# A minibinder against a DUF905 family protein

This site on a DUF905 family protein from Enterobacteriaceae poses a mixed chemical problem. Its strands and loops display aromatic rings among arginines and acidic side chains, so a binder must fit a surface that is greasy and charged within a short distance.

The target sequence is: MTDITQGLPIDGTLPAGTFTRRQAEATAALYINVGIEDDQHTHFRLVIRDADGQLIWRAWNFEPGAGHDLNTHLQRYGVKKR

The starting binder, a helical design of 73 residues, is: GMSERELRRLLNRIAPGTYERLRERDPEAAREFLAGSRGPESALEEYRFLRRKAERNPRIREVLREVIEEELR

Here is the predicted structure of the unmutated complex.
């Protein structure tokens, strides 16, 4: 549980709970299929979509457990940029 | 009538606002408000999901109404 944030700087892993814009941007920069959507400045969603644009997962930056759930889906469905 | 795009804009304002107010008043209700909302793709589906929560929980209903009224003023 506590170890899921250990690799944050090098693999785009989010903190397990809520996350900042800078953290979301760092993650999105590493994956082809991840972007920020529904952006209200301090509130925004980080979103994972497949190659056809279909939603795989999304979460608001302020949701408890958002980072944990996003990390889980990134491990399975995230497509890293080369 | 309200388009998909217009409804999504409204929901994107009222969902965070409702959560923030609930968190201060009733953290249990705040968690309930966000639970299971990860999947809905369309704004209409998200609206129906929020409506069901408001039907089940009077505290969510009260706070959601306050935020909606302020956004539509």
């Amino acid at each position: 549980m506590t170890d899921i944030t250990q690799g944050l700087p090098i693999d785009g892993t989010l903190p397990a709970g809520t996350f900042t814009r800078r953290q979301a941007e760092a993650t999105a920069a590493l994956y082809i299929n991840v972007g920020i959507e529904d952006d209200q400045h301090t509130h925004f969603r980080l979103v994972i979509r497949d190659a056809d644009g279909q939603l795989i997962w999304r979460a608001w930056n302020f949701e408890p457990g958002a980072g944990h759930d996003l990390n889980t889906h990134l491990q399975r469905y995230g497509v890293k940029k080369r | 009538g309200m388009s998909e795009r217009e409804l999504r804009r409204l929901l994107n304002r009222i969902a965070p606002g409702t959560y923030e107010r609930l968190r201060e008043r009733d953290p249990e209700a705040a968690r309930e408000f966000l639970a299971g909302s990860r999947g809905p793709e369309s704004a209409l589906e998200e609206y129906r999901f929020l409506r069901r929560k408001a039907e089940r929980n009077p505290r969510i209903r009260e706070v959601l109404r306050e935020v909606i009224e302020e956004e539509l003023r």

All structures and binding changes described here are computed predictions, not experimental observations. Each trial makes one swap in the parent, meaning the best design so far, and is judged against it.

## Helix 1 around the target's Trp60

The first trial, p.Pro16Ser, is predicted to impair binding. In the parent, Pro16 of helix 1 rests against the target's His43, Trp60 and Phe62, whereas the serine variant has no reliable bound position. A small hydroxyl-bearing side chain is probably a poor substitute for a nonpolar ring among these aromatics.

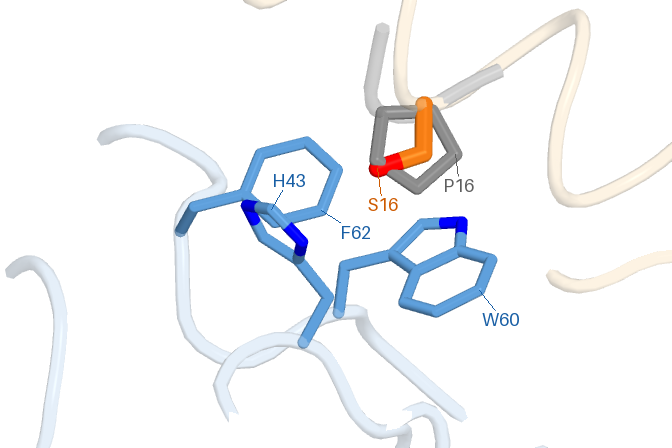
The p.Pro16Ser variant laid onto the parent's pose, with the old side chain gray, the new one orange, and the target's His43, Trp60 and Phe62 blue. Here and below, any dashes link polar atoms that lie close in one sampled model; a bond that most other predictions lack is treated as absent in the text.

A turn earlier in the helix, p.Asn12Phe gives a poorer predicted binder. Asn12 hydrogen-bonds to the target's Asp38 and fits against Asp38, Gln40 and Trp60. The variant cannot be placed with confidence, perhaps because phenylalanine adds bulk and cannot make that bond.

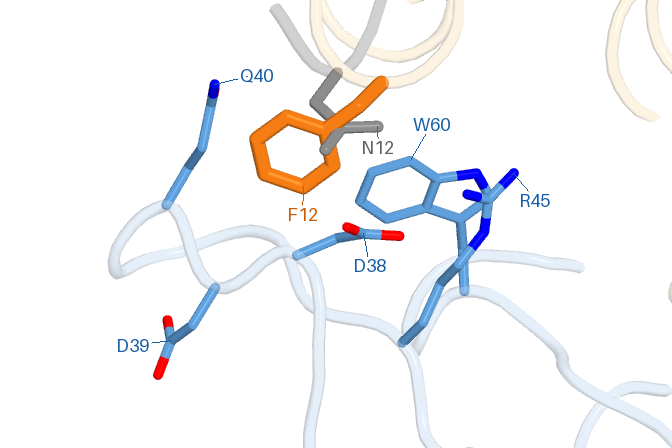
The p.Asn12Phe swap beside the target's Asp38, Gln40 and Trp60.

With p.Asn12Tyr, predicted affinity also falls, and the binding geometry is again uncertain. Tyrosine can donate a hydrogen bond, but its hydroxyl presumably lies too far out to stand in for the short amide at the target's Asp38.

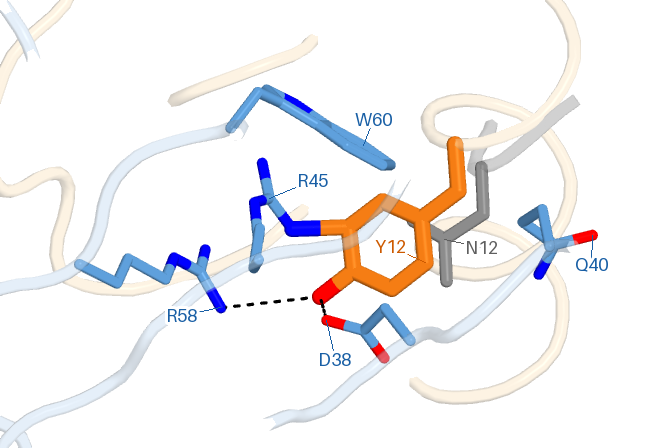
The p.Asn12Tyr swap with the target's Asp38, Gln40, Arg45, Arg58 and Trp60.

## Helix 3 and the preceding loop

On helix 3, p.Glu46Phe is predicted to be harmful. Glu46 forms salt bridges with Arg45 and Arg58 on the target's strands. No convincing complex emerges with phenylalanine, which likely leaves these arginines short of a countercharge.

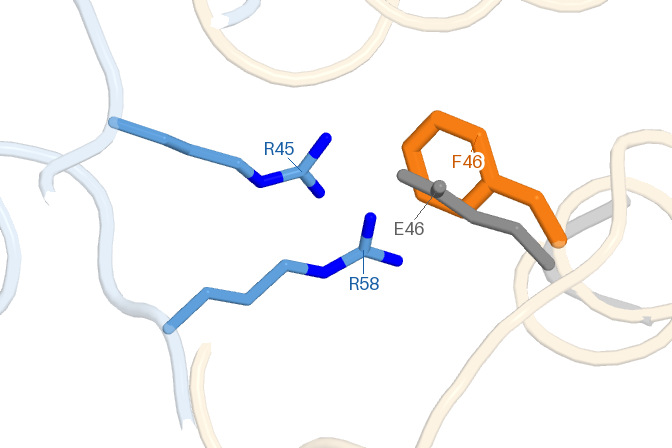
The p.Glu46Phe variant laid onto the parent's pose, by the target's Arg45 and Arg58.

In the binder's loop, p.Gly39Ala is predicted to be harmless, though no improvement, so the parent stays. Glycine and alanine alike only graze the target's Leu55, and the added methyl seems to find little to do.

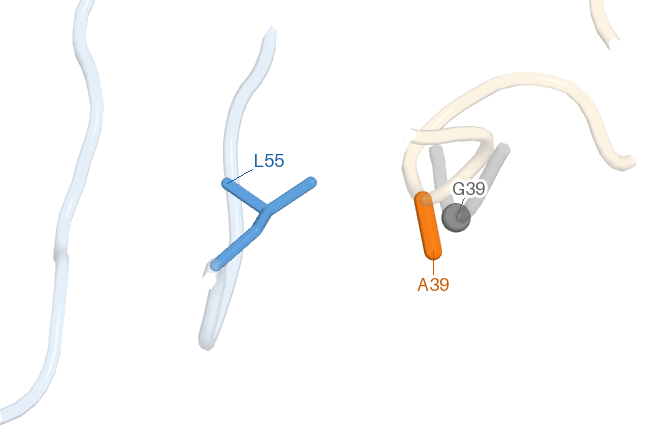
The p.Gly39Ala swap near the target's Leu55.

## The target's aromatic patch and neighboring arginines

Back on helix 1, p.Pro16Ala is predicted to bind worse, with no dependable pose. Since alanine is nonpolar, serine's polarity cannot be the whole explanation at this position. The shape of the proline ring against the target's His43, Trp60 and Phe62 may matter, as may its restraint of the backbone.

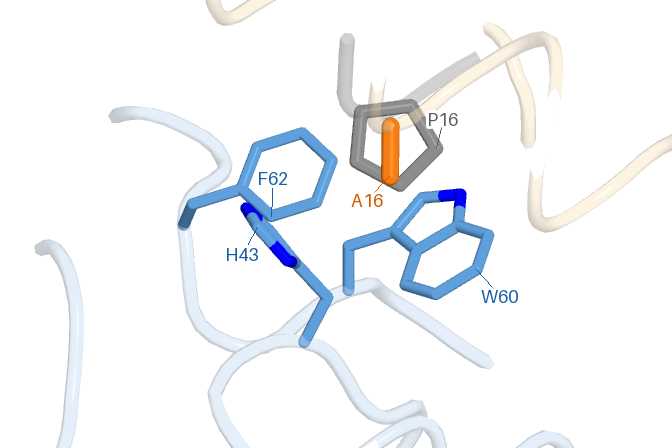
The p.Pro16Ala swap with the target's His43, Trp60 and Phe62.

The helix 3 swap p.Glu46His lowers predicted affinity and leaves the binder's placement unresolved. Histidine is polar but mostly neutral, which suggests that polarity alone cannot replace a carboxylate beside the target's Arg45 and Arg58.

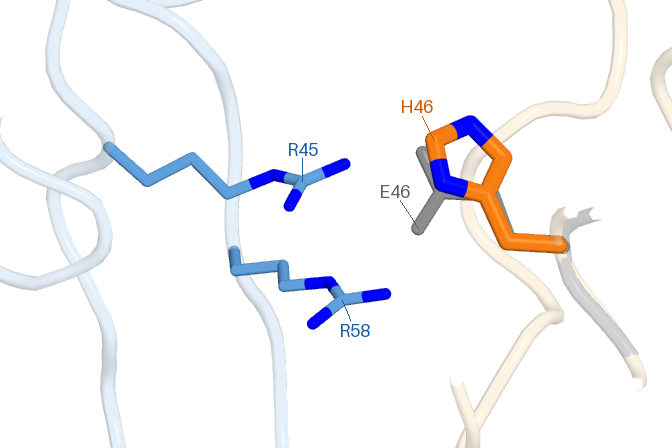
The p.Glu46His variant superimposed on the parent's pose, near the target's Arg45 and Arg58.

The p.Tyr19Ile variant is a poorer predicted binder. Tyr19, on helix 1, leans on Phe62 in a target loop. The variant's contacts cannot be trusted, but a shorter, branched side chain plausibly fails to reproduce that meeting of rings.

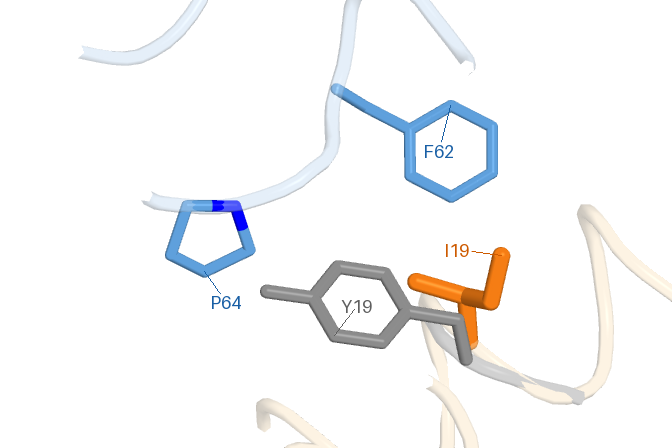
The p.Tyr19Ile variant laid onto the parent's pose, with the target's Phe62 and Pro64.

Next door, with p.Glu20Phe, predicted affinity rises sharply. Glutamate hydrogen-bonds to the target's His43, while phenylalanine packs against both His43 and Phe62. Elsewhere, the binder's Arg38 gains contact with the target's Arg58. Covering these rings is probably worth more than a hydrogen bond for which water competes. This variant becomes the parent.

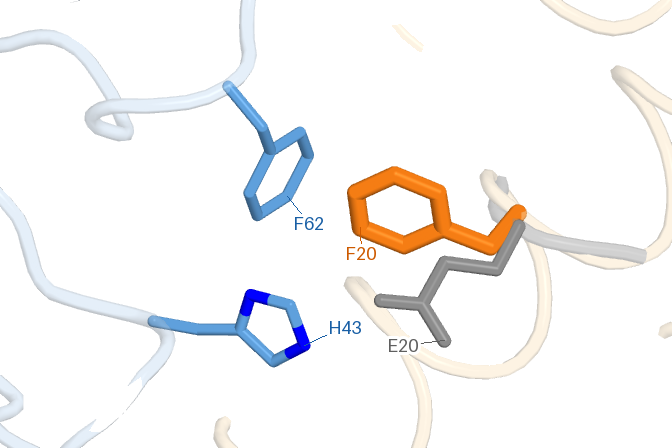
The p.Glu20Phe swap beside the target's His43 and Phe62.

From that parent, p.Phe20Val is predicted to bind far worse, and no well-defined complex results. Valine is hydrophobic too, but likely too short to span the target's His43 and Phe62 as the phenyl ring does.

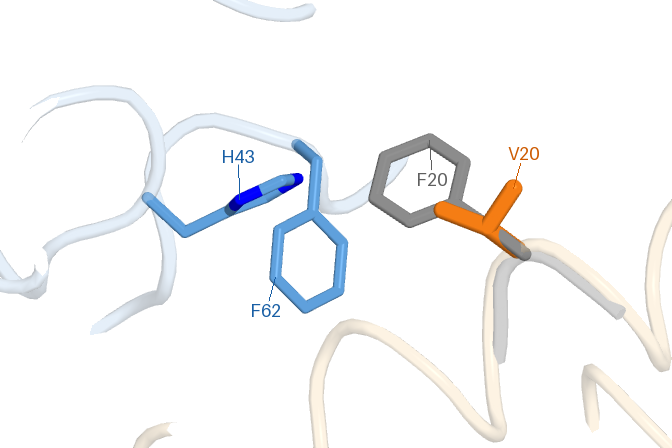
The p.Phe20Val swap with the target's His43 and Phe62.

On helix 2, p.Leu34Asn is predicted to impair binding severely. Leu34 lies against the target's Phe62 and Glu63, and asparagine keeps only the Glu63 contact. The side chains are similar in size, so the loss of nonpolar cover for Phe62 is the likely cost.

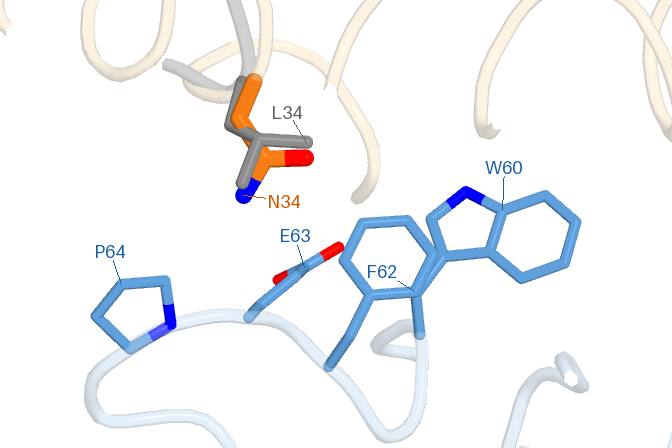
The p.Leu34Asn swap with the target's Trp60, Phe62, Glu63 and Pro64.

On helix 1, p.Ala15Met is predicted to improve binding. Alanine scarcely reaches the target's Trp60, whereas methionine settles against it. A long, flexible, sulfur-containing side chain suits an indole ring and probably fills space that alanine leaves open. Met15 is carried forward with Phe20 in the new parent.

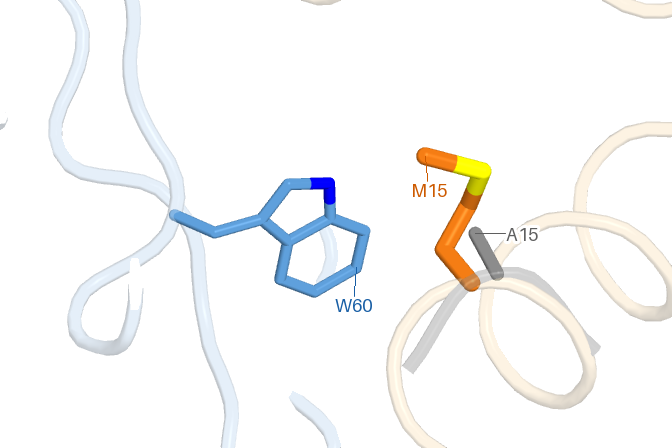
The p.Ala15Met swap beside the target's Trp60.

The p.Phe20Ile variant is a much poorer predicted binder. Isoleucine only brushes the target's His43 and misses Phe62, which also loses its contact with the binder's Leu34. As with valine, a branched aliphatic group appears to lack the reach and flat face of the ring.

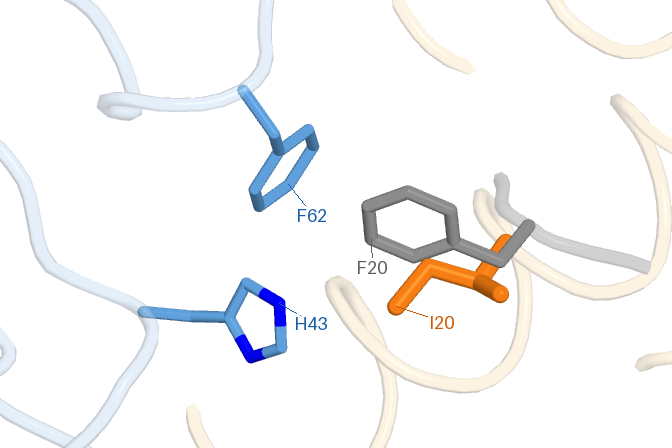
The p.Phe20Ile swap near the target's His43 and Phe62.

## The binder's loop and the face of helix 1

With p.Glu41Asn in the loop, predicted affinity falls steeply. Glu41 makes a salt bridge to the target's Arg49 and packs against Leu55, while asparagine retains just a glancing touch on Leu55. The binder's Leu34 also leaves the target's Phe62, and its Arg38 loses a backbone hydrogen bond to the target's Arg58. The charge pair may therefore help seat the whole binder.

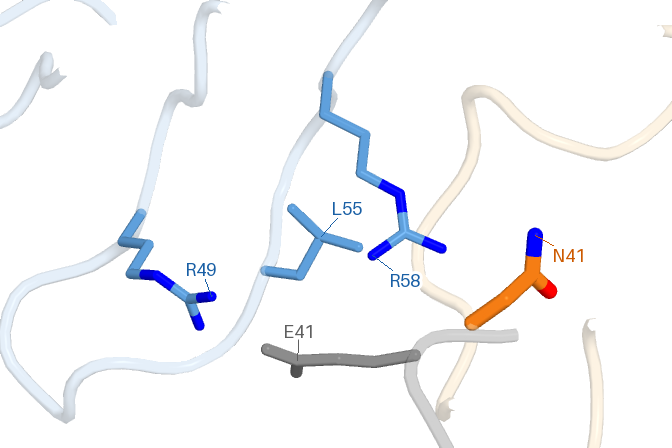
The p.Glu41Asn swap with the target's Arg49, Leu55 and Arg58.

On helix 1, p.Phe20Ala is predicted to be very harmful, leaving no credible docked arrangement. A methyl group can hardly cover the target's His43 and Phe62. This supports the idea that the earlier gain comes from adding the ring, beyond any effect of removing glutamate.

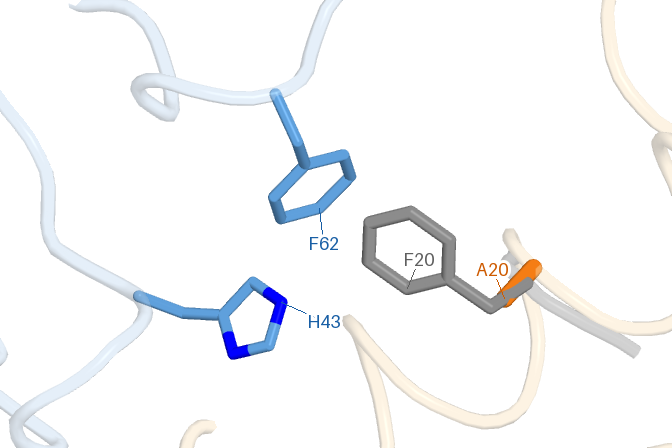
The p.Phe20Ala swap beside the target's His43 and Phe62.

The p.Asn12Gly variant is predicted to bind worse. Glycine gives up the hydrogen bond to the target's Asp38 and makes only marginal contact with Gln40 and Trp60. Taken with the aromatic swaps, this suggests that position 12 needs a compact polar side chain, although glycine may also loosen the helix.

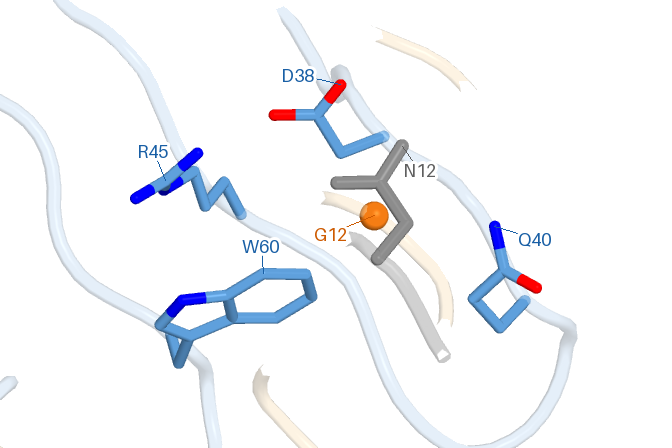
The p.Asn12Gly swap with the target's Asp38, Gln40, Arg45 and Trp60.

In the loop, p.Glu41Phe gives a far poorer predicted binder. Phenylalanine forfeits the contacts with the target's Arg49 and Leu55 and merely skims Arg58. Nearby hydrogen bonds go too: from the binder's Ser37 to the target's Glu63, and the backbone bonds linking its Arg38 and Pro40 to the target's Arg58. Neither an amide nor a ring serves here, so the carboxylate probably anchors the loop.

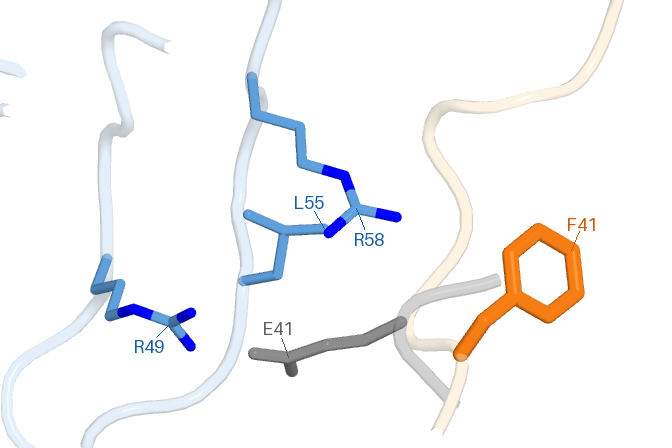
The p.Glu41Phe swap near the target's Arg49, Leu55 and Arg58.

## Around the target's Arg45 and Arg58

On helix 3, p.Glu46Tyr is predicted to impair binding greatly. Tyrosine hydrogen-bonds to the target's Arg45 and lies against it, but the salt bridges to Arg45 and Arg58 are gone. As with phenylalanine and histidine, the missing negative charge is the simplest explanation.

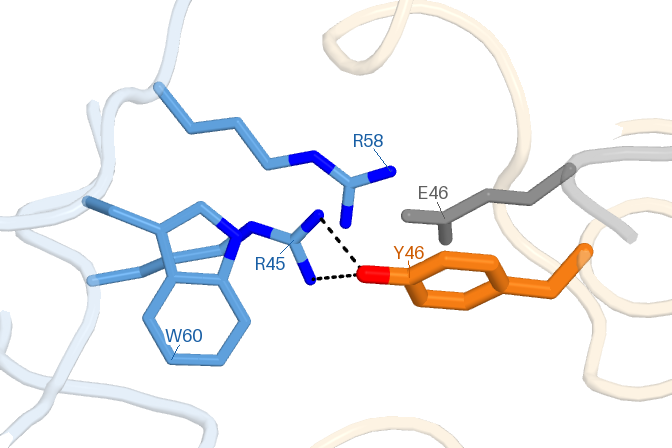
The p.Glu46Tyr swap with the target's Arg45, Arg58 and Trp60.

On helix 1, p.Arg8Lys leaves predicted affinity about the same, and the parent keeps Arg8. Either side chain puts a positive charge near the target's Arg45 and Arg58. Lysine gains a salt bridge to the target's Asp38, but the binder's Glu46 loses its bridge to Arg58, and these changes may cancel.

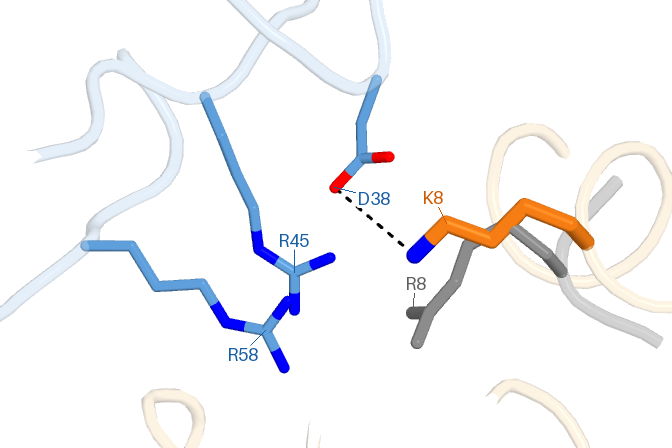
The p.Arg8Lys swap with the target's Asp38, Arg45 and Arg58.

## The whole interface

The best design carries p.Ala15Met and p.Glu20Phe and is a far better predicted binder than the start. Its modelled interface is confidently defined.

Its sequence is: GMSERELRRLLNRIMPGTYFRLRERDPEAAREFLAGSRGPESALEEYRFLRRKAERNPRIREVLREVIEEELR

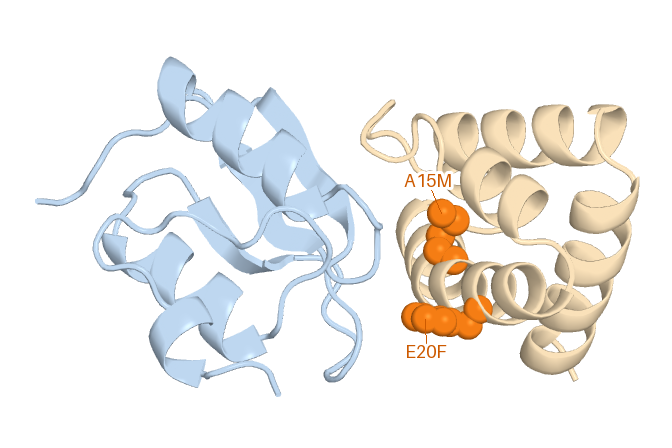
The final complex, with the target pale blue, the binder pale orange, and the side chains from p.Ala15Met and p.Glu20Phe as orange spheres.

The predictions favor close nonpolar cover over the target's His43, Trp60 and Phe62. On the binder, that means an aromatic ring at position 20, the largest gain here, and a long, flexible methionine at 15, supported by Pro16, Tyr19 and Leu34. Small or branched aliphatic groups at 20, isoleucine at 19, serine or alanine at 16 and an amide at 34 are all disfavored.

At the polar parts of the site, the predictions favor matched partners: a compact Asn12 for the target's Asp38, Glu41 for its Arg49, and Glu46 for its Arg45 and Arg58. Avoid neutralizing those carboxylates or stripping position 12 to glycine. Binder positions 8 and 39 tolerate the conservative swaps tried, without benefit. An added ring is predicted to help where it meets the target's His43 and Phe62, and to harm where it displaces these polar partners.